Reading the interface of a minibinder against Holliday junction resolvase

The starting design is a 70-residue minibinder modelled against Holliday junction resolvase, an enzyme that cuts four-way DNA junctions. The structures and every reported effect on binding come from computation, not experiment.

Target sequence: MTTRKSHKARGANFETDLRDYFRRIGFDSERLARRGSKDEGDIVVRKDFLGHIGIIEAKAPGQSGRIDLSGWTKEAQVEARNYSEARGLKETSILPAVVIKARGKGIADSYLVLRLGDVFDR

Starting design: MKKREKVLEIFKKYLPDREVEPFDEESIFVVGNFKHDFEELREVGRRIIEDLEKNGLSEYSKYAIALKLS

Computed backbone of the complex, before any changes:
């Protein structure tokens, strides 16, 4: 799949809210523009995001939407690699993550999902 | 499921003040504020990985964990 066609207006609003949230709590964060054929994630979070540059896939599933933690973390890993390759950065300096909106809750109740092994270089 | 229960026990051992709940086959919820808890998680994460390896459970180091933003 070369696009995220399941993203909707709900997803775009969530991305903006998430970027703003990270800024409020002290990070340097931006939404990533979609360009070319390779996805580089939805949000970048700089200034020591768990010791790294965070590349975040933002998911806002609907009422009946399925949660696919393992699949989504794989997407985030691919996108983080694309981000690092495009900028000549070490892949190990980038932390792939997923942030999932909790339906009916505020942005701060969202879940940050990452693989344990991605945090540690082992 | 003894392996999965052992994995959860290892996570709970190093995160005793947190809710550690299974979510699906390859993920675990860990409830906590990631900004305040990150240094703790970095310190204990290595020990969790080491214990998983000692118990023949190194395949579970790829488990996804979920942290509440606040």
């Amino acid at each position: 799949m070369t696009t995220r066609k399941s993203h909707k207006a709900r997803g775009a609003n969530f991305e903006t809210d998430l970027r703003d949230y990270f800024r409020r709590i002290g990070f340097d964060s931006e939404r990533l523009a979609r360009r070319g054929s390779k996805d580089e994630g939805d949000i970048v979070v700089r200034k020591d995001f768990l010791g790294h540059i965070g590349i975040i896939e933002a998911k806002a599933p609907g009422q009946s939407g399925r949660i696919d933690l393992s699949g989504w973390t794989k997407e985030a890993q691919v996108e983080a690699r694309n981000y690092s390759e495009a900028r000549g950065l070490k892949e190990t300096s980038i932390l792939p993550a997923v942030v999932i909106k909790a339906r009916g809750k505020g942005i701060a109740d969202s879940y940050l999902v990452l693989r344990l092994g991605d945090v540690f270089d082992r | 499921m003894k392996k999965r229960e052992k994995v959860l026990e290892i996570f709970k051992k190093y995160l005793p003040d947190r809710e550690v709940e299974p979510f699906d086959e390859e993920s675990i919820f860990v409830v906590g504020n990631f900004k305040h808890d990150f240094e703790e998680l970095r310190e204990v994460g290595r020990r969790i990985i080491e214990d998983l390896e000692k118990n023949g459970l190194s395949e579970y180091s790829k488990y996804a964990i979920a942290l509440k933003l606040s």

The binder's third strand and flanking residues form backbone hydrogen bonds along the target from Ala108 to Gly117. Its second helix rests against the target's Phe22, Ile25, Phe49, Leu50 and Phe120, while its first two strands reach the target's Leu69. Each variant is made from the working design, the best so far, and its edits are kept only if it improves on that design.

Problem. Does F34H + I65L make this a better binder?

Solution. No, it is predicted to be a worse one. Binder Phe34 had nestled among the target's Phe22, Ile25, Phe49 and Leu112, and binder Ile65 had paired with the backbone of target Leu114. The variant cannot be placed reliably. Polar histidine may suit that oily patch poorly, but neither edit is tested alone.

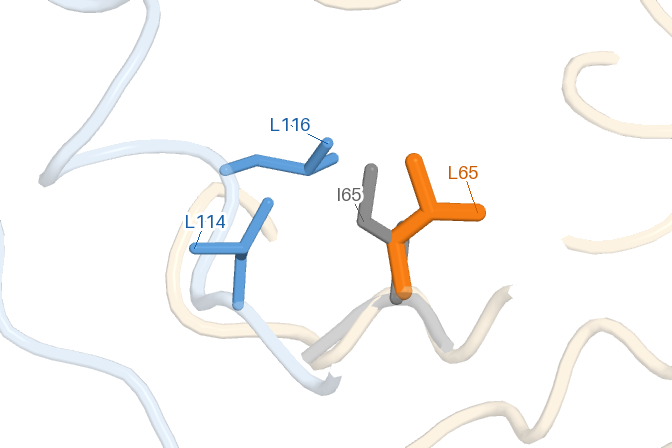
I65L beside target Leu114 and Leu116, with the old side chain gray, the new one orange and target residues blue. Throughout, dashed lines are the polar contacts of just the one model drawn; the text follows the consensus of the predictions, so the two can differ.

Problem. What does K68F + S70V do to affinity for the target?

Solution. It reduces predicted affinity. Binder Lys68 had formed a salt bridge with target Asp109 and leaned on Tyr111, while binder Ser70 bonded to the backbone of target Ala108. With both made hydrophobic, the binding position is too uncertain for contacts to explain the loss.

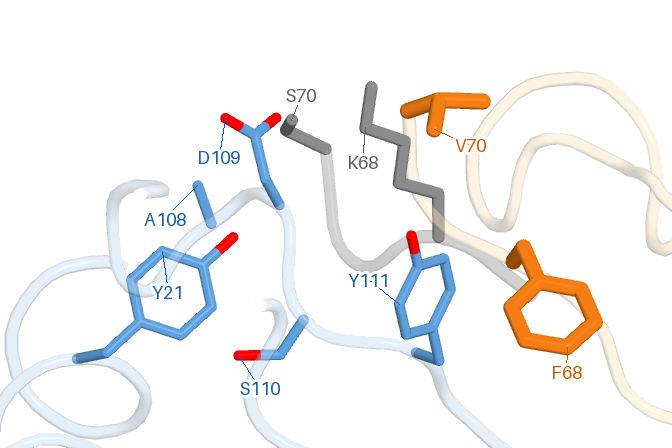
K68F + S70V with target Tyr21 and Ala108 through Tyr111.

Problem. Is S61K + K68Q expected to enhance or reduce affinity?

Solution. It is expected to enhance it. Binder Lys61 keeps serine's backbone bond to target Gly117, adds one to Leu116 and forms a salt bridge with Asp121. Binder Gln68 gives up the bridge to target Asp109 but stays against Tyr111, so that charge pair appears dispensable. Both edits enter the working design.

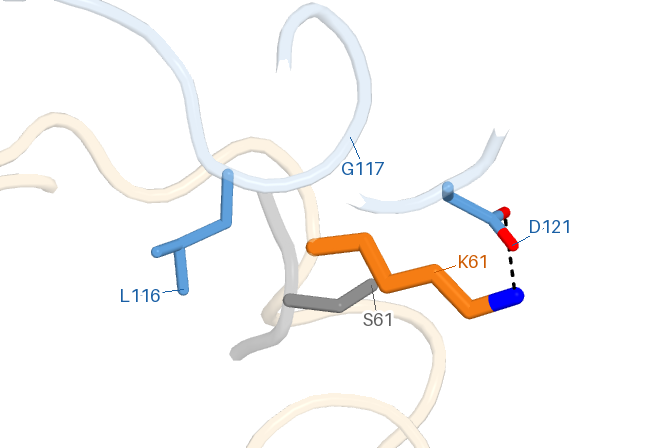
S61K with target Leu116, Gly117 and Asp121.

Problem. Is F29R + L67R worth making?

Solution. Probably not, as binding is predicted to fall sharply. Binder Phe29 had lain against target Tyr111, and binder Leu67 had paired with the backbone of target Leu112. No dependable arrangement emerges for the variant. Burying two charges in place of hydrophobic side chains could plausibly upset the interface or the binder's fold.

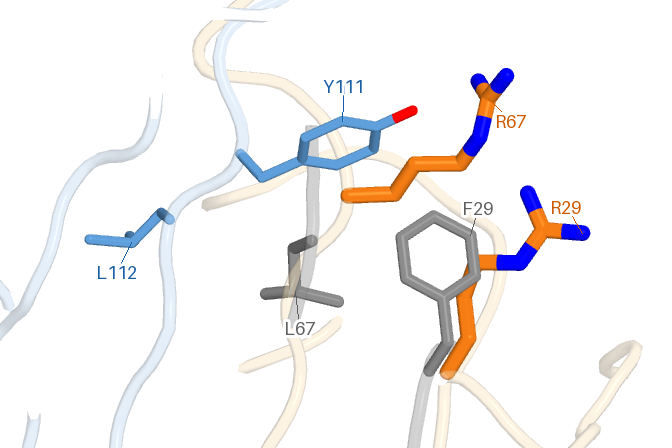
L67R + F29R with target Tyr111 and Leu112.

Problem. Would S27N + K61W strengthen the binder's grip?

Solution. No, the modelled grip weakens. Binder Asn27 loses serine's contact with target Leu69. Binder Trp61 only grazes the target, giving up lysine's backbone bonds and its salt bridge to target Asp121. This supports a role for the lysine, though either edit could contribute.

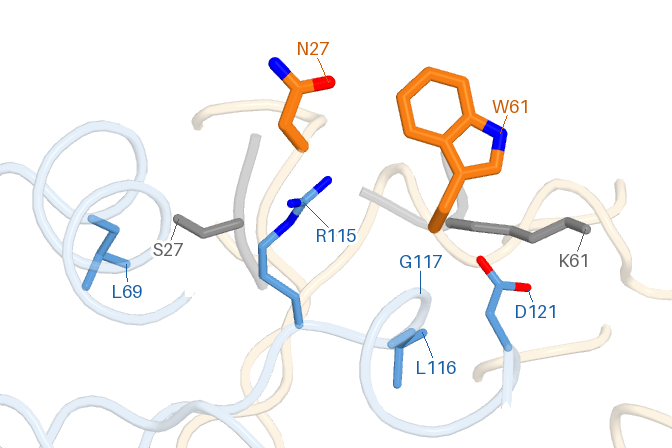
K61W + S27N with target Leu69, Arg115, Leu116, Gly117 and Asp121.

Problem. Would Y63Q + L69I compromise the binder's hold?

Solution. Yes, the prediction is a looser hold. Binder Gln63 retains the backbone bond to target Leu116. Binder Ile69 stays on target Tyr21 and Ser110 but trades Ala108 for Leu112. Elsewhere, binder Phe34 leaves target Phe49 and binder Lys61 loses its bond to target Leu116. Other contacts appear, so the cause is unclear.

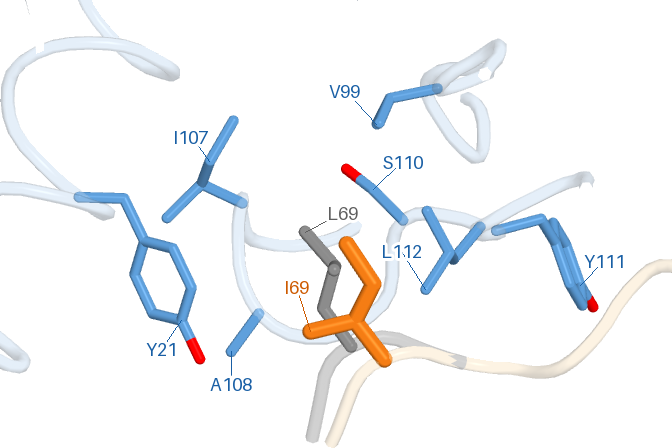
L69I with target Tyr21, Val99 and Ile107 through Leu112.

Problem. Does F38L + R46Q make a better binder?

Solution. No, predicted binding is about the same. Binder Leu38 still meets target Leu50 but no longer reaches Val119 or Phe120. Binder Gln46 hydrogen-bonds to the backbone of target Phe120, which arginine merely brushed. Loss and gain may cancel, and neither edit is kept.

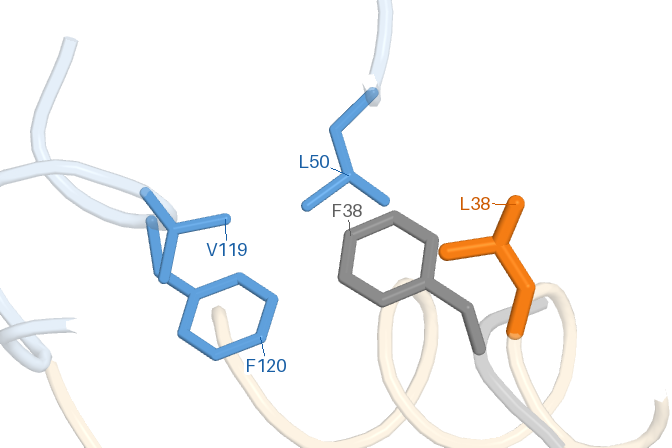
F38L with target Leu50, Val119 and Phe120.

Problem. What does R46E + L67N do to affinity?

Solution. It lowers the computed affinity. Binder position 46 remains only just in reach of target Phe120, and binder Asn67 keeps the backbone bond to target Leu112. However, binder Phe29 loses target Tyr111 and binder Phe34 loses target Phe49. As with arginine, a polar residue at binder position 67 may disturb the surrounding packing.

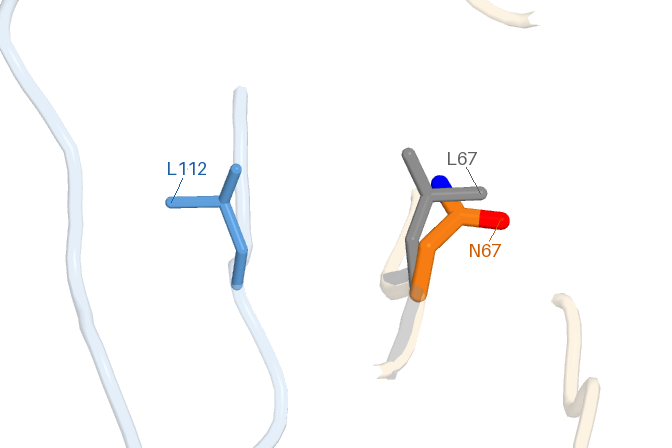
L67N with target Leu112.

Problem. Is F34W + K35P expected to enhance or reduce affinity?

Solution. It is expected to reduce it. Binder Phe34 had touched target Phe49, Leu50 and Leu112, and binder Lys35 had touched target Ile25. Neither replacement keeps a stable contact. Tryptophan may be too bulky, and proline, which lacks a backbone NH, may distort the helix.

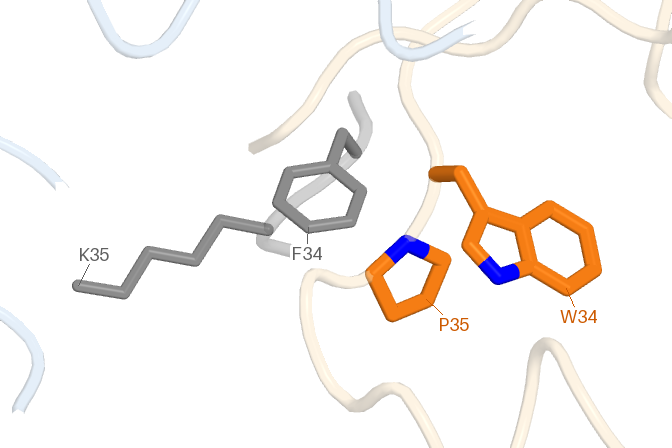
F34W + K35P, with the old binder laid onto the new pose and no target residue near enough to be drawn.

Problem. Is F34M + R42K worth making?

Solution. Probably, since a gain in binding is predicted. Binder Met34 stays on target Phe49 and Leu112, though it leaves Leu50. Binder Lys42 rests on target Phe120, whereas arginine had bonded to the backbone of target Leu50. Flexible, nonpolar methionine may fit more easily than a rigid ring, but the credit is shared. Both edits join the working design.

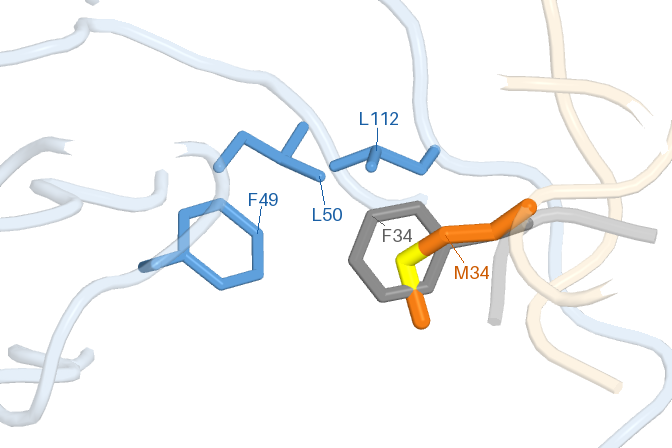
F34M with target Phe49, Leu50 and Leu112.

Problem. Would I48Y + E53M strengthen the grip?

Solution. No, the predicted grip is much weaker. Binder Ile48 had skimmed target Leu116, and binder Glu53 had sat near the like charge of target Asp121. Neither replacement engages the target, and binder Phe29, Ile65 and Ala66 lose packing contacts. Any relief from charge repulsion seems outweighed, perhaps because the helix shifts.

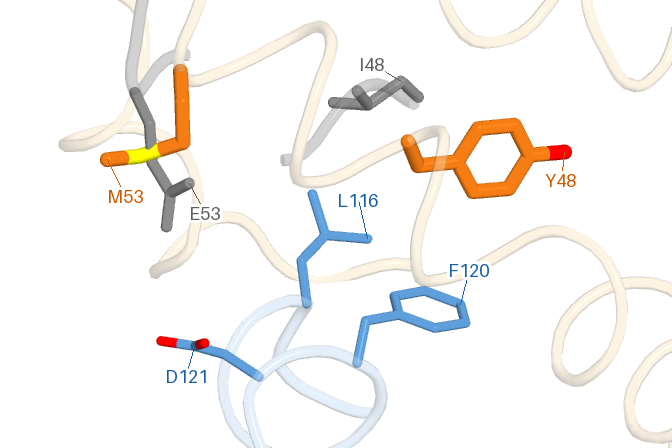
I48Y + E53M with target Leu116, Phe120 and Asp121.

Problem. Would F11W + E53Q compromise the hold?

Solution. Yes, the hold is expected to suffer. Binder Trp11 touches target Leu116 as phenylalanine did, while binder Gln53 removes the charge near target Asp121 without making a lasting contact. Binder Phe38 and Lys42 change partners, and binder Lys61 loses its bond to target Leu116. Again, neutralizing binder position 53 brings no net benefit in this pairing.

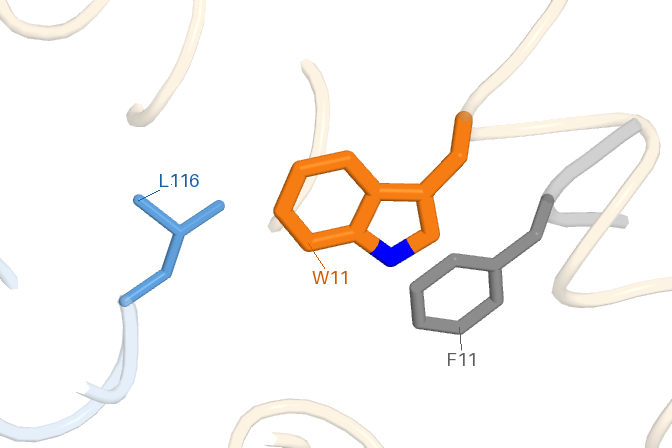
F11W with target Leu116.

Problem. Does Y60F + Q68E make a better binder?

Solution. No, it is predicted to be much the same. Binder position 60 hardly reaches target Leu116 with either ring. Binder Glu68 stays on target Tyr111 but loses the hydrogen bond glutamine was making to the backbone of Asp109. This position appears to tolerate either charge. The working design is unchanged.

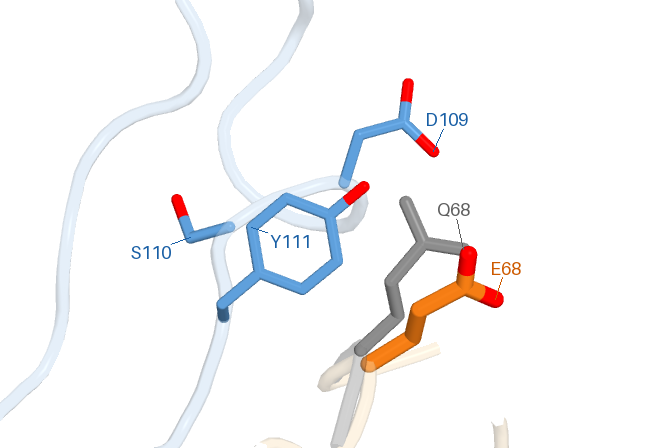
Q68E with target Asp109, Ser110 and Tyr111.

Problem. What does K35L + A66I do to affinity?

Solution. It raises predicted affinity. Binder Leu35 meets target Ile25, which lysine was no longer touching consistently. Binder Ile66 extends alanine's contact with target Tyr111 to Leu69 and Val113. Both plausibly bury more hydrophobic surface, and isoleucine also suits a strand. Both are carried forward.

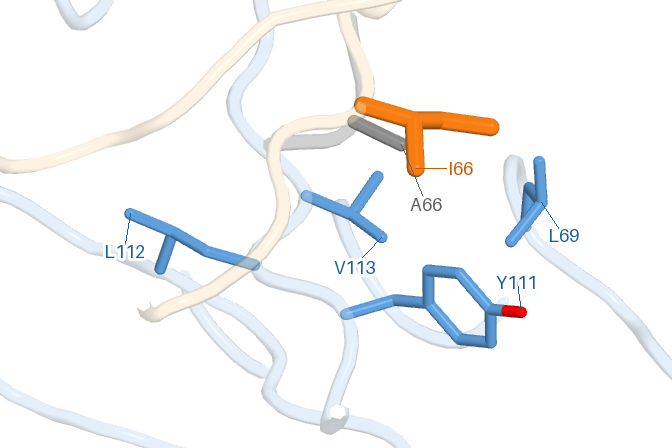
A66I with target Leu69, Tyr111, Leu112 and Val113.

Problem. Is M34Y + A64Y expected to enhance or reduce affinity?

Solution. A reduction is expected. Binder Tyr64 reaches target Leu69, Thr73, Val113 and Arg115, where alanine made little contact. But binder Tyr34 loses methionine's hold on target Phe49 and Leu112. Together with the histidine and tryptophan variants, this suggests that the patch dislikes rings bearing polar groups.

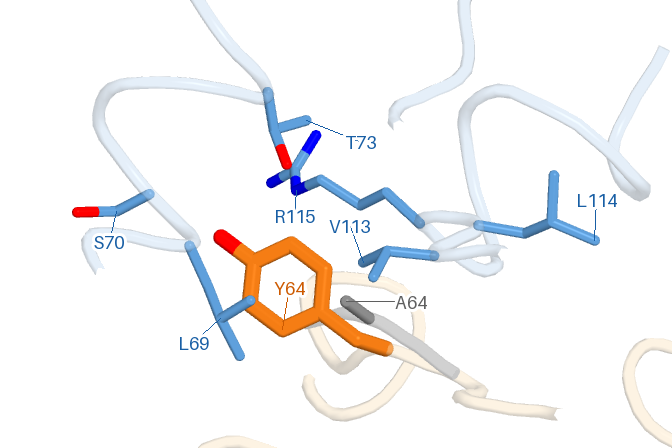
A64Y with target Leu69, Ser70, Thr73 and Val113 through Arg115.

Problem. Is E26K + L35Y worth making?

Solution. Probably not, as weaker binding is predicted. Binder Tyr35 keeps target Ile25 and adds Phe27. Binder Lys26, however, loses glutamate's hydrogen bond to target Ser70, and binder Phe23 leaves target Ile67. The losses around this loop may outweigh the added packing.

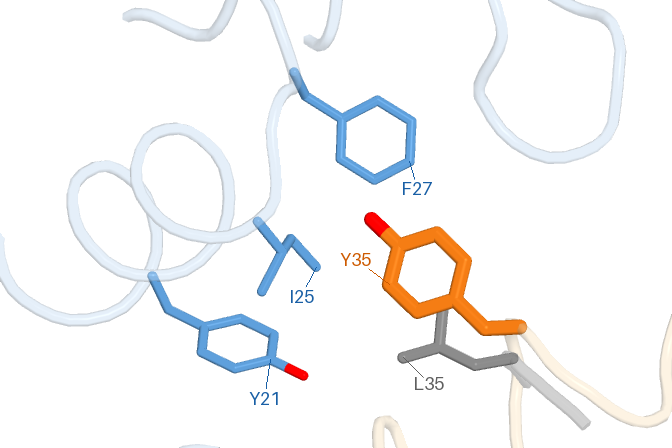
L35Y with target Tyr21, Ile25 and Phe27.

Problem. Would E26K + F38H strengthen the grip?

Solution. No, the modelled grip weakens greatly. Binder Lys26 again forfeits the bond to target Ser70, and binder His38 keeps target Leu50 but loses Val119 and Phe120. Leucine lost the same contacts in a variant with no predicted penalty, so histidine's polarity may matter more than its reach, although the accompanying edits differ.

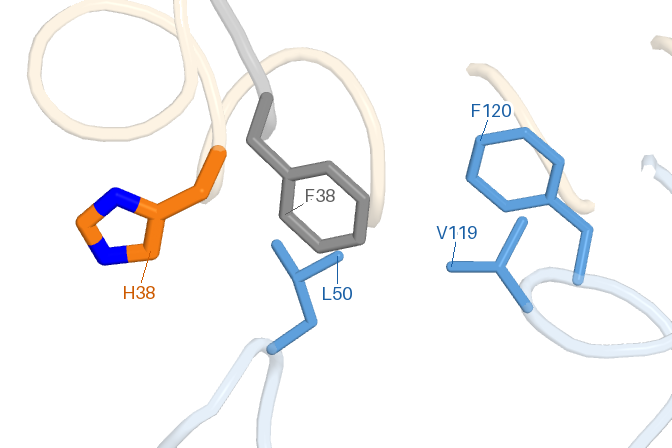
F38H with target Leu50, Val119 and Phe120.

Problem. Would Y63W + A64N compromise the hold?

Solution. That is unlikely, as the hold is predicted to tighten. Binder Trp63 keeps the backbone bond to target Leu116 and now packs against it too. Binder Asn64 hydrogen-bonds to target Ser70 and Thr73 and touches Val113, pairing a compact amide with hydroxyls that alanine could not bond to. Either edit may drive the gain, and both are kept.

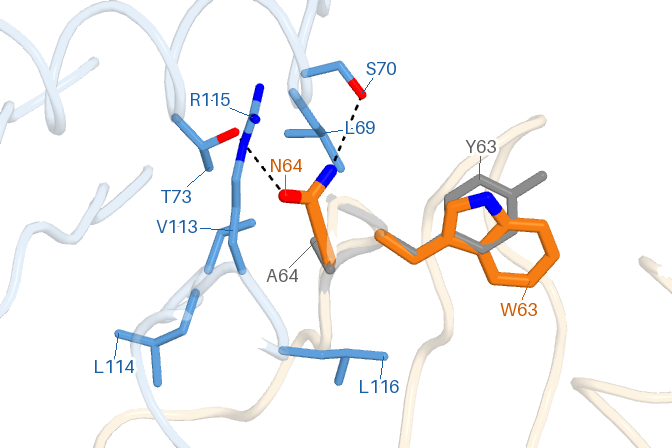
A64N + Y63W with target Leu69, Ser70, Thr73 and Val113 through Leu116.

The best design overall carries F34M + K35L + R42K + S61K + Y63W + A64N + A66I + K68Q. It is predicted to bind far better than the starting design, with a confidently modelled interface.

Final design: MKKREKVLEIFKKYLPDREVEPFDEESIFVVGNMLHDFEELKEVGRRIIEDLEKNGLSEYKKWNIILQLS

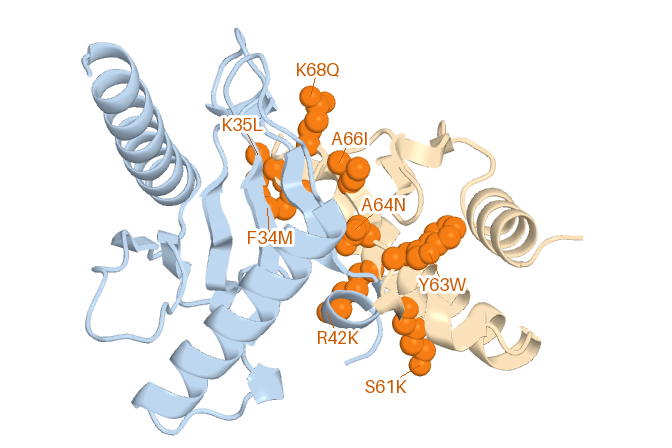
The whole final complex, with the target pale blue, the binder pale orange and side chains that differ from the start as orange spheres.

For this target, the predictions favor a binder strand paired with the backbone from target Ala108 to Gly117, supported by hydrophobic side chains. On the binder, that means Ile65, Leu67 and Leu69 along the pairing, Ile66 against target Leu69, Tyr111 and Val113, and Trp63 against target Leu116. The binder's helix does best with nonpolar residues, namely Met34 by target Phe49 and Leu112, and phenylalanine or leucine at 38 by target Leu50.

Favored polar residues have specific partners: binder Lys61 meets target Asp121, binder Asn64 meets target Ser70 and Thr73, and binder Glu26 also meets target Ser70. Binder position 68 accepts several polar side chains.

The predictions argue against histidine, tyrosine or tryptophan at binder position 34, proline at 35, histidine at 38, lysine at 26 and polar residues at 29 or 67. They also show no reward for removing the charge of binder Glu53. Because every variant pairs two edits, these single-position preferences remain inferences.